The target is a prophage protein from Bizionia paragorgiae.

Target sequence: MSNLNRKQALVPKMYCRFFGHQYQVSKQVTEFVYEYKCCKCKKEVTTNSKGGLTELTTQSREINAVLEHIHYRRQLKIKGAPIAE

Starting minibinder sequence: SNADAKLIRYQMLRLQALAALEKYGPKSKLANKAVNVALRHGRRMMRVLDKAAEEAEAGRGTGEWDEDEIAKVTRELEREMKKIEKELEAEAAQ

A model of the two together, with the target as the first chain:
């Protein structure tokens, strides 16, 4: 594969417009709520109310942080042991 | 337990608040209010759970959650969210 073929690759945003995003899980917030990041254009998304994905904004990050804390407390109580880092 | 079900209910109400922003746009004052209400009640919920853990560590309790307070926070959030949804629908009908 030549360097020219790499330079002919679409910019990340144009690539995603043609081929769709390639999301990877970046954080599990709860058993039902996740955060994802596209490995191409780096767009971040989170679980929405329709069973799909919506853009990860400052507001949704704050709500997810609250959910993550609550989830942590739930997991400690259910399992009975601390999950130490 | 009933407390655990109420905490799952909070997750659904969070999705409802974010859905309001999706539907009415980021400049909607009422949609932003819904998100802020969800955040405020979420922080109240965090304090309830943290208090139980702190009291257990201090030897003042068994670590049991205050299920009545959890239910109260969830019920108040539900009531505020329904009110905001009605206001959003009324505003959109104009």
């Amino acid at each position: 594969m030549s360097n020219l073929n790499r330079k002919q690759a679409l910019v990340p945003k144009m690539y995603c417009r043609f081929f769709g995003h390639q999301y990877q899980v970046s954080k599990q917030v709860t058993e039902f709520v996740y955060e994802y990041k596209c490995c191409k254009c780096k767009k971040e998304v989170t679980t929405n109310s329709k069973g799909g994905l919506t853009e990860l904004t400052t507001q949704s990050r704050e709500i997810n942080a609250v959910l993550e804390h609550i989830h942590y407390r739930r997991q400690l109580k259910i399992k009975g042991a601390p999950i130490a880092e | 337990s009933n407390a655990d079900a109420k905490l799952i209910r909070y997750q659904m109400l969070r999705l409802q608040a974010l859905a309001a922003l999706e539907k009415y746009g980021p400049k909607s004052k009422l949609a932003n209010k819904a998100v802020n209400v969800a955040l405020r009640h979420g922080r109240r919920m965090m304090r309830v759970l943290d208090k139980a853990a702190e009291e257990a560590e201090a030897g003042r309790g068994t670590g049991e959650w205050d299920e009545d307070e959890i239910a109260k926070v969830t019920r108040e959030l539900e009531r505020e969210m329904k009110k905001i949804e009605k206001e959003l629908e009324a505003e959109a009908a104009q």

All structures and binding effects described here were predicted by computation, and none was measured.

## Design 1: L7A and E22D

When L7A and E22D were introduced, the predicted complex with the target was tighter. Both sit in the binder's first helix. Leu7 had rested against target Ile70 and Arg74, which the smaller Ala7 only grazed. Glu22 had merely brushed target Asn48, Lys50 and Thr54, whereas the shorter Asp22 made a hydrogen bond to Thr54. Elsewhere, binder Arg14 lost its contact with target Leu67. The new hydrogen bond may have outweighed the lost packing, but the effects of the swaps could not be separated. Both were carried forward.

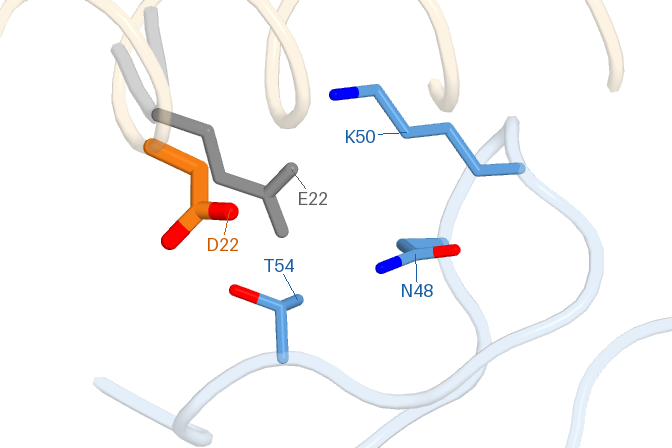
The E22D swap near target Asn48, Lys50 and Thr54, with the old side chain in gray, the new one in orange and target residues in blue. These views use one predicted model apiece and draw its polar contacts as dashes; a bond that most other predictions lack is treated as absent in the text.

## Design 2: R14L

The predicted outcome of R14L for engagement of the target was a large improvement. In the binder's first helix, Arg14 had lain against target Val33 and Ile63 and hydrogen-bonded to Thr46, Asn64 and the backbone of Thr47. Leu14 gave up those bonds and settled among target Ile63, Val66 and Leu67.

Its neighbors adjusted too. Binder Gln11 traded its hydrogen bond to target Thr30 for one to the Leu67 backbone and came against Ile70. Binder Leu15 gained contact with target Leu67, while binder Tyr10 lost target Val66 and Leu67. This face of the target helix is hydrophobic, so leucine probably covered it without the cost of partly burying a charge. The swap was kept.

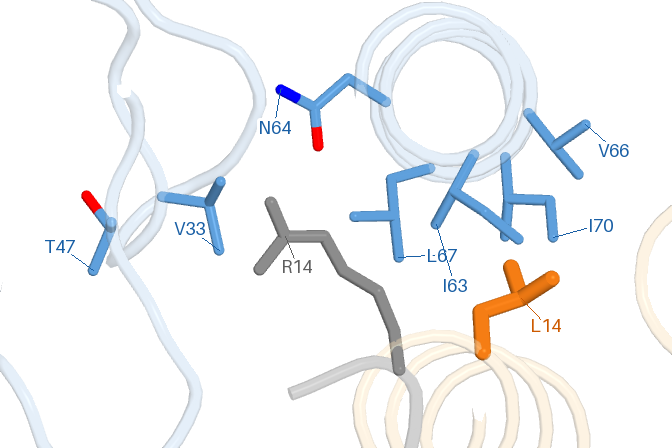
The R14L swap, with target residues including Val33, Ile63, Asn64, Val66 and Leu67.

## Design 3: D4E, N32F and D50Y

Per the model, binding after D4E, N32F and D50Y fell far below that of the best design so far. All three replaced polar interface residues. Binder Asp4, in the first helix, had formed a salt bridge with target Arg74. In the second helix, Asn32 had hydrogen-bonded to target Gln59, and Asp50 had engaged target His69 and Arg73. The variant could not be placed reliably, so its contacts were unknown. Phenylalanine cannot supply asparagine's hydrogen bond and tyrosine lacks aspartate's charge, and either may have mattered.

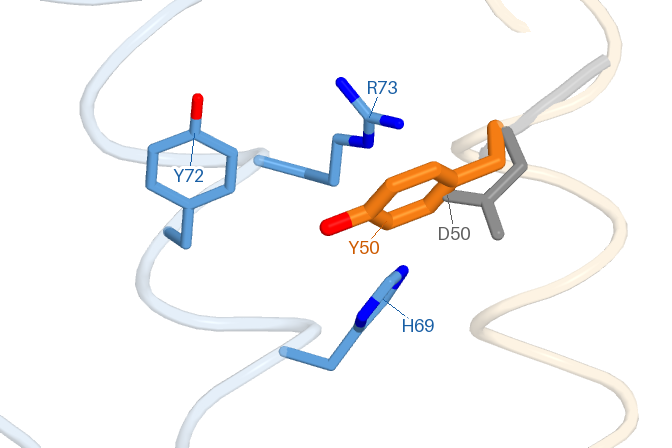
The D50Y swap, with the variant laid onto the earlier design's pose beside target His69, Tyr72 and Arg73.

## Design 4: A19L, L39F and E64Y

Together, A19L, L39F and E64Y were predicted to leave the binder far less able to bind the target. Ala19, in the first helix, had only skimmed target Ser49. Leu39, in the second, had fitted against target Glu62 and Ile63, and the binder's loop residue Glu64 had paired with target Lys77. No dependable arrangement of the complex emerged. Crowding by the larger side chains and removal of the salt bridge were both plausible causes.

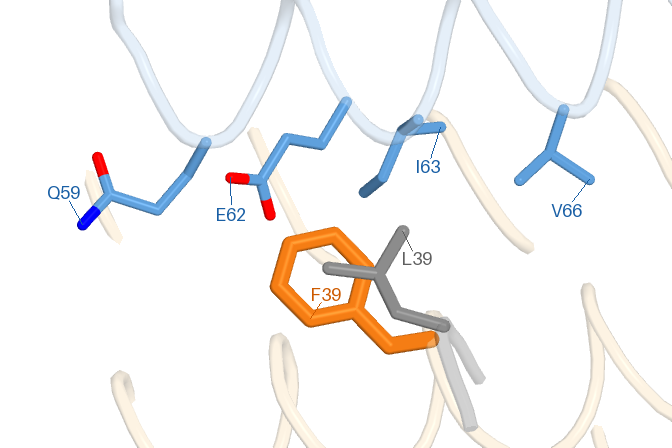
The L39F swap beside target Gln59, Glu62, Ile63 and Val66.

## Design 5: Q11E, L15R and K27D

When Q11E, L15R and K27D were introduced into the best design so far, predicted binding declined. In the first helix, Glu11 stayed against target Leu67 and Ile70 and gained a salt bridge with Arg74, but lost glutamine's hydrogen bond to the Leu67 backbone. Binder Arg15 met target Val33 and Leu67 as leucine had, and loop position 27 had no lasting contact either way. The new salt bridge may have been too little to pay for the lost bond and for placing charges against hydrophobic side chains.

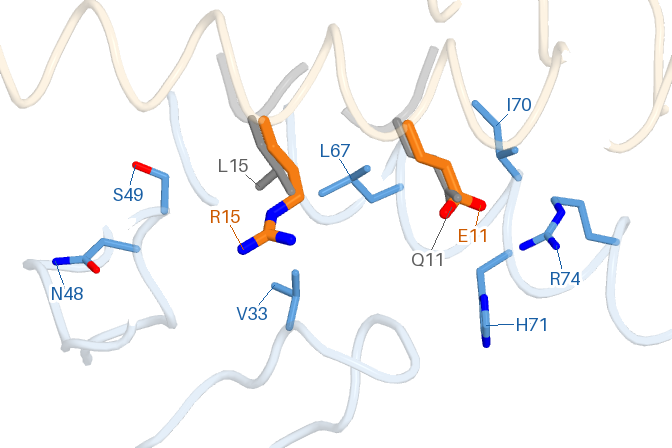
The Q11E and L15R swaps, with target residues including Val33, Leu67, Ile70 and Arg74.

## Design 6: L49P

Of the best design so far and the L49P variant, the better predicted binder was the former, by a wide margin. Leu49, in the second helix, had leaned on target Ile70 and Arg73, while Pro49 scarcely reached Arg73. Binder Asp50 lost its hydrogen bond to target His69 and its salt bridge with Arg73, and binder Val35 came off target Ile63. New contacts, from the backbone of binder Val48 to target Arg73 and from binder Trp65 to target Ile70, did not compensate. Proline lacks the amide hydrogen that a helix needs, so it probably distorted this segment as well as removing a useful side chain.

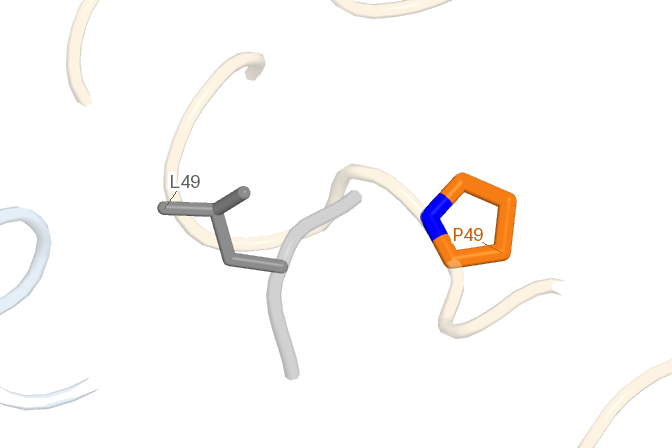
The L49P swap, with the old binder laid onto the new pose and no target residue close enough to be drawn.

## Design 7: D50Q, A53E and W65E

With D50Q, A53E and W65E in place, the modelled complex was much weaker. Binder Asp50 had bonded to target His69 and Arg73, and Ala53, a turn further along the second helix, had grazed that arginine. The binder's loop residue Trp65 had lain across target Arg73, Arg74 and Lys77. Glutamates might seem suited to such a basic patch, yet the variant found no convincing position on the target. Losing the broad tryptophan ring, which can cover long arginine and lysine side chains, may have hurt, as may neutralizing position 50.

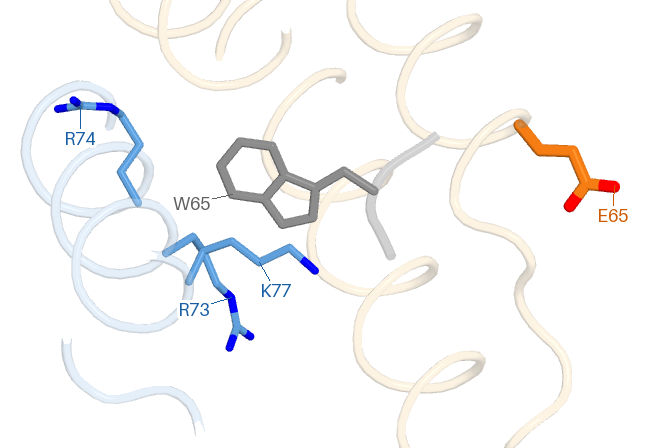
The W65E swap, with the variant laid onto the earlier design's pose beside target Arg73, Arg74 and Lys77.

## Design 8: Q11N, L15Y and A53V

The computed outcome of Q11N, L15Y and A53V was a large loss in binding. The shorter Asn11 still touched target Leu67, but lost the bond to its backbone and the contact with Ile70. Binder Tyr15 kept leucine's partners, target Val33 and Leu67, and binder Val53 made fuller contact with target Arg73. Shortening residue 11 offered the most visible explanation, although the bulky tyrosine may also have fitted poorly.

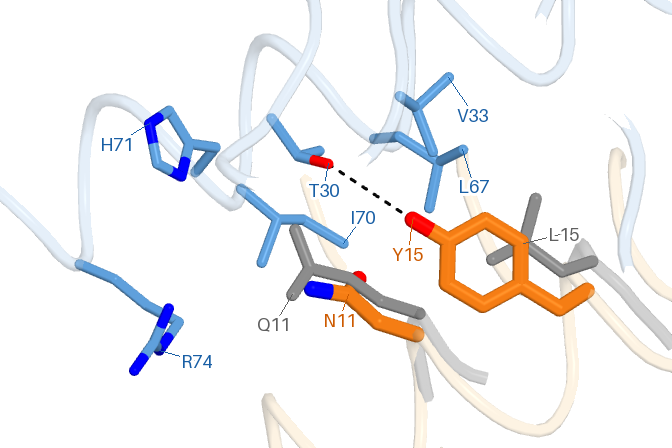
The L15Y and Q11N swaps, with target residues including Thr30, Val33, Leu67 and Ile70.

## Design 9: T62N

According to the model, T62N moved binding neither up nor down appreciably relative to the best design so far. This binder loop position made no persistent contact with the target as either threonine or asparagine, so exchanging these small polar residues presumably mattered little. The swap was not kept.

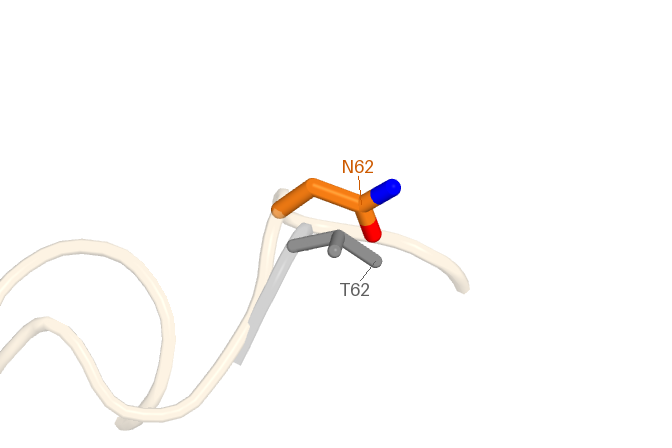
The T62N swap, with no target residue near enough to be drawn.

## Design 10: L14Y, L49I and A53I

The variant with L14Y, L49I and A53I was expected to be much less able to bind the target. Binder Leu14 had nestled among target Ile63, Val66 and Leu67. In the second helix, Leu49 had met target Ile70 and Arg73, with binder Ala53 just reaching the latter. The new complex was too uncertain to read contacts from. Tyrosine may have been too large or polar for position 14, and the β-branched isoleucines may have suited the helix less well than the residues they replaced.

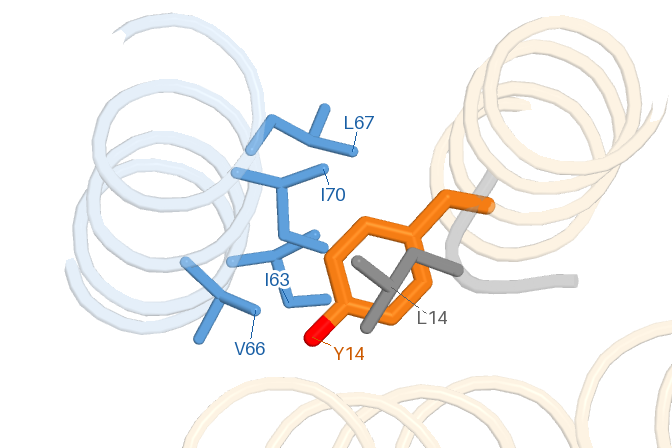
The L14Y swap among target Ile63, Val66, Leu67 and Ile70.

## Design 11: D4Y, L14F and D50Y

When D4Y, L14F and D50Y went into the best design so far, predicted binding declined steeply. The tyrosines removed the charges with which binder Asp4 and Asp50 had paired with target Arg74 and Arg73, respectively. Phenylalanine kept position 14 hydrophobic, but put a rigid ring where leucine had fitted against target Ile63, Val66 and Leu67. The model gave no trustworthy placement, and the cost of that ring could not be separated from the loss of the acids.

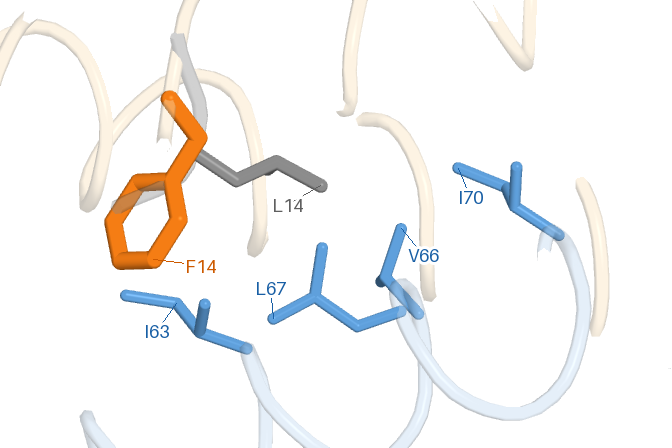
The L14F swap among target Ile63, Val66, Leu67 and Ile70.

## Design 12: A20L

Between the best design so far and the A20L variant, neither was clearly the better predicted binder. Although position 20 lies in the binder's first helix, neither alanine nor leucine there held a contact with the target. The added hydrophobic surface apparently had nothing on the target to cover, and Ala20 stayed.

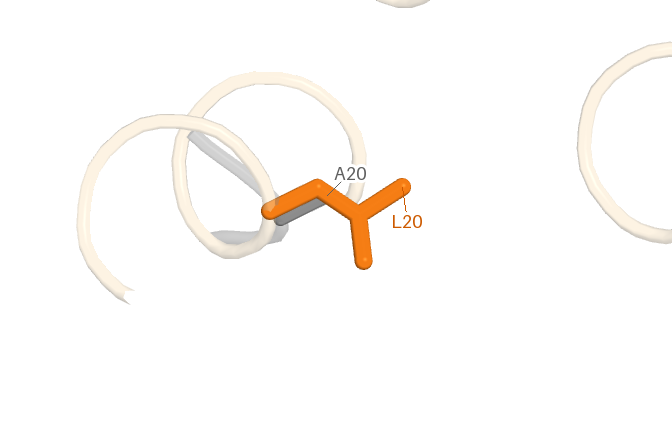
The A20L swap, with no target residue close enough to be shown.

## Design 13: A19I, L39Y and L49M

When A19I, L39Y and L49M were introduced, the predicted complex was far weaker. Binder Ala19 had brushed target Ser49, binder Leu39 had sat against target Glu62 and Ile63, and binder Leu49 against target Ile70 and Arg73. How the variant would sit was unresolved. As in design 4, a larger residue at 19 came with an aromatic at 39, suggesting limited room at one or both sites, though the flexible methionine could also have contributed.

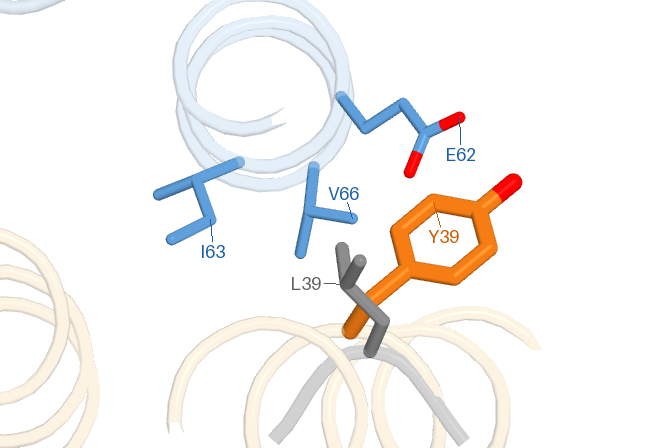
The L39Y swap beside target Glu62, Ile63 and Val66.

## Design 14: A7Q

The predicted outcome of A7Q for engagement of the target was essentially no change. In the best design so far, Ala7 of the first helix lay against target Arg74, and Gln7 did likewise. Binder Gln11 returned to target Thr30, giving up Ile70 and the bond to the Leu67 backbone. Binder Leu15 gained target Ser49, while binder Ile8 lost target Arg74. These gains and losses seemed to cancel, and Ala7 was retained.

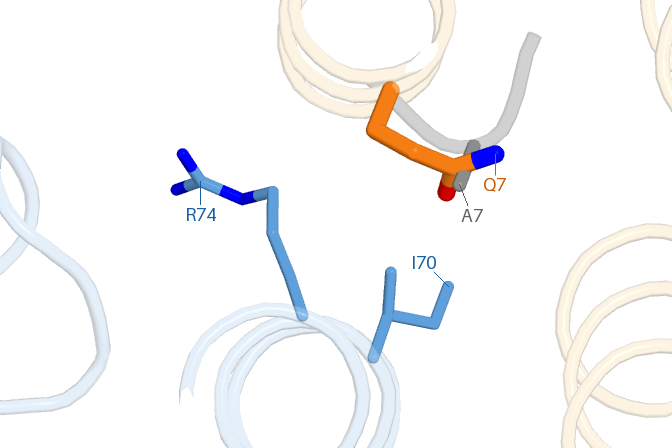
The A7Q swap beside target Ile70 and Arg74.

## Design 15: Y10M, D22E and T74V

Per the model, binding after Y10M, D22E and T74V moved upward relative to the best design so far. In the first helix, Asp22 had by now only a glancing contact with target Thr54, and restoring the longer glutamate gave a hydrogen bond to target Asn48. Binder Met10 touched target Ile70 more lightly than tyrosine had, while binder Asp50 drew against target His69.

Position 74, in the binder's third helix, had no stable target contact before or after, so any effect there was presumably indirect. The bond to Asn48 may have helped, but no swap was tested alone. All three were carried forward.

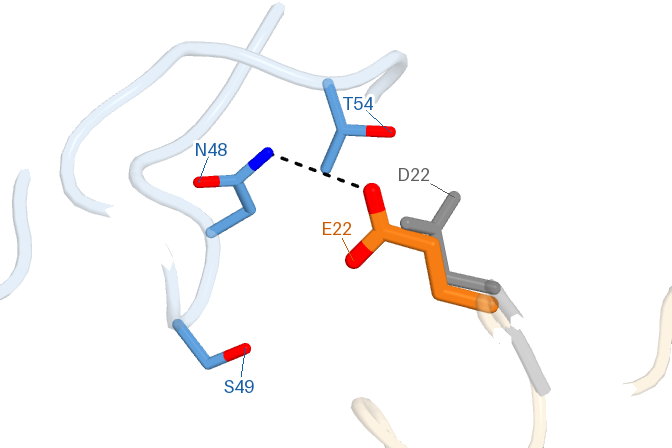
The D22E swap near target Asn48, Ser49 and Thr54.

## Design 16: E22T, N32T and M46F

E22T, N32T and M46F were predicted to leave the binder less able to bind the target. Thr22 lost the hydrogen bond to target Asn48, and binder Thr32 lost the one to target Gln59, with neither finding another partner. In the second helix, Phe46 lay against target Val66 and His69 as methionine had. The threonines probably lacked the reach for those bonds, although a cost from the phenylalanine could not be excluded.

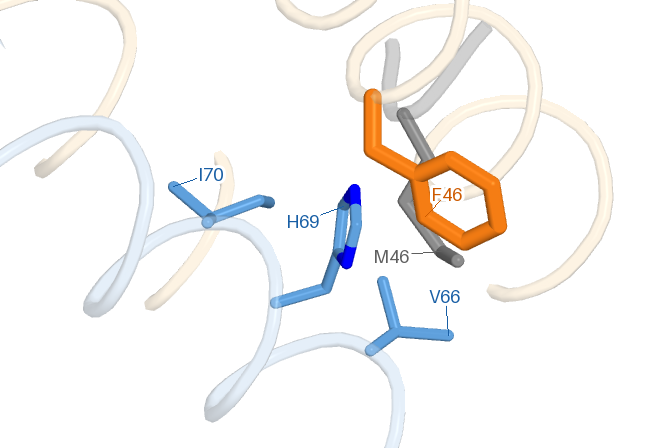
The M46F swap beside target Val66, His69 and Ile70.

## Design 17: A53M

Of the best design so far and the A53M variant, neither stood out as the better predicted binder. Met53, in the second helix, extended onto target Arg73, which alanine had hardly reached. The added contact brought no clear benefit, perhaps because ordering flexible side chains costs about as much as it gains, and the swap was not kept.

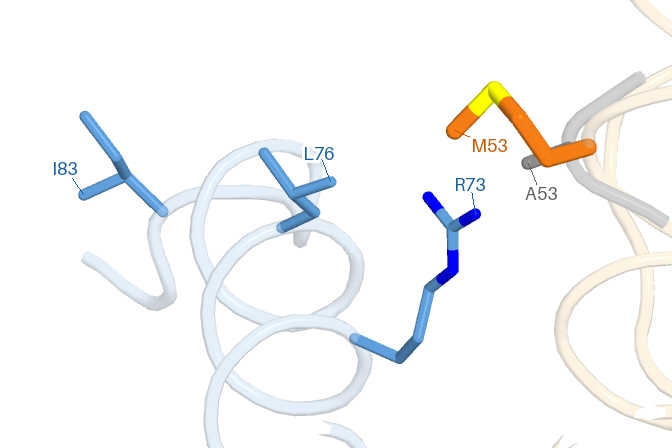
The A53M swap near target Arg73, Leu76 and Ile83.

## The best design and what the target wants

Design 15 was the best overall and was predicted to bind far better than the starting minibinder. It carried L7A, Y10M, R14L and T74V, with position 22 back at its original glutamate.

Final sequence: SNADAKAIRMQMLLLQALAALEKYGPKSKLANKAVNVALRHGRRMMRVLDKAAEEAEAGRGTGEWDEDEIAKVVRELEREMKKIEKELEAEAAQ

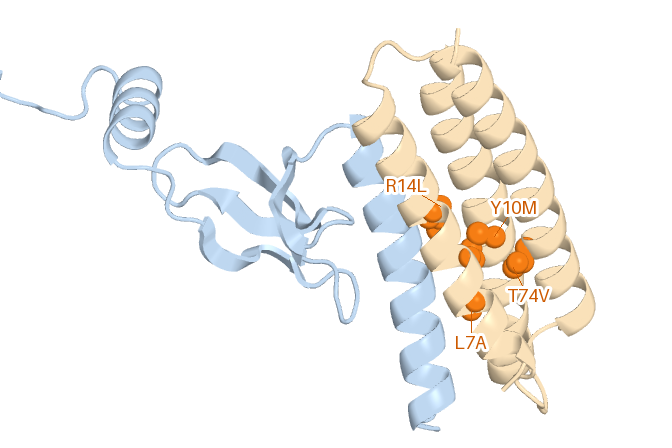
The whole final complex, with the target in pale blue, the binder in pale orange and the side chains that differ from the start as orange spheres.

The predictions favor aliphatic side chains over the target's hydrophobic stripe of Ile63, Val66, Leu67 and Ile70. Leucine in place of arginine at binder position 14 has the clearest support, since that swap was made alone. Binder Leu15, Leu18, Val35, Leu39, Met45, Met46 and Leu49 complete the surface, and glutamine at 11 has the length and the amide to reach the target's backbone.

Around this core, the predictions favor matched polar partners. Binder Asp4, Asp50 and Glu64 pair with target Arg74, Arg73 and Lys77, respectively, and binder Trp65 covers the same basic patch. Binder Arg43 pairs with target Glu62, while binder Glu22 and Asn32 hydrogen-bond to target Asn48 and Gln59.

The predictions argue against proline at binder position 49. With less certainty, because the swaps came in groups, they also disfavor aromatics at 14, 15 or 39, charges at 11 or 15, a shorter residue at 11, and removing Trp65 or the polar partners at the rim. Single swaps at 7, 20, 53 and 62 made little predicted difference, so the fit of the core appears to matter more than added bulk at its edges.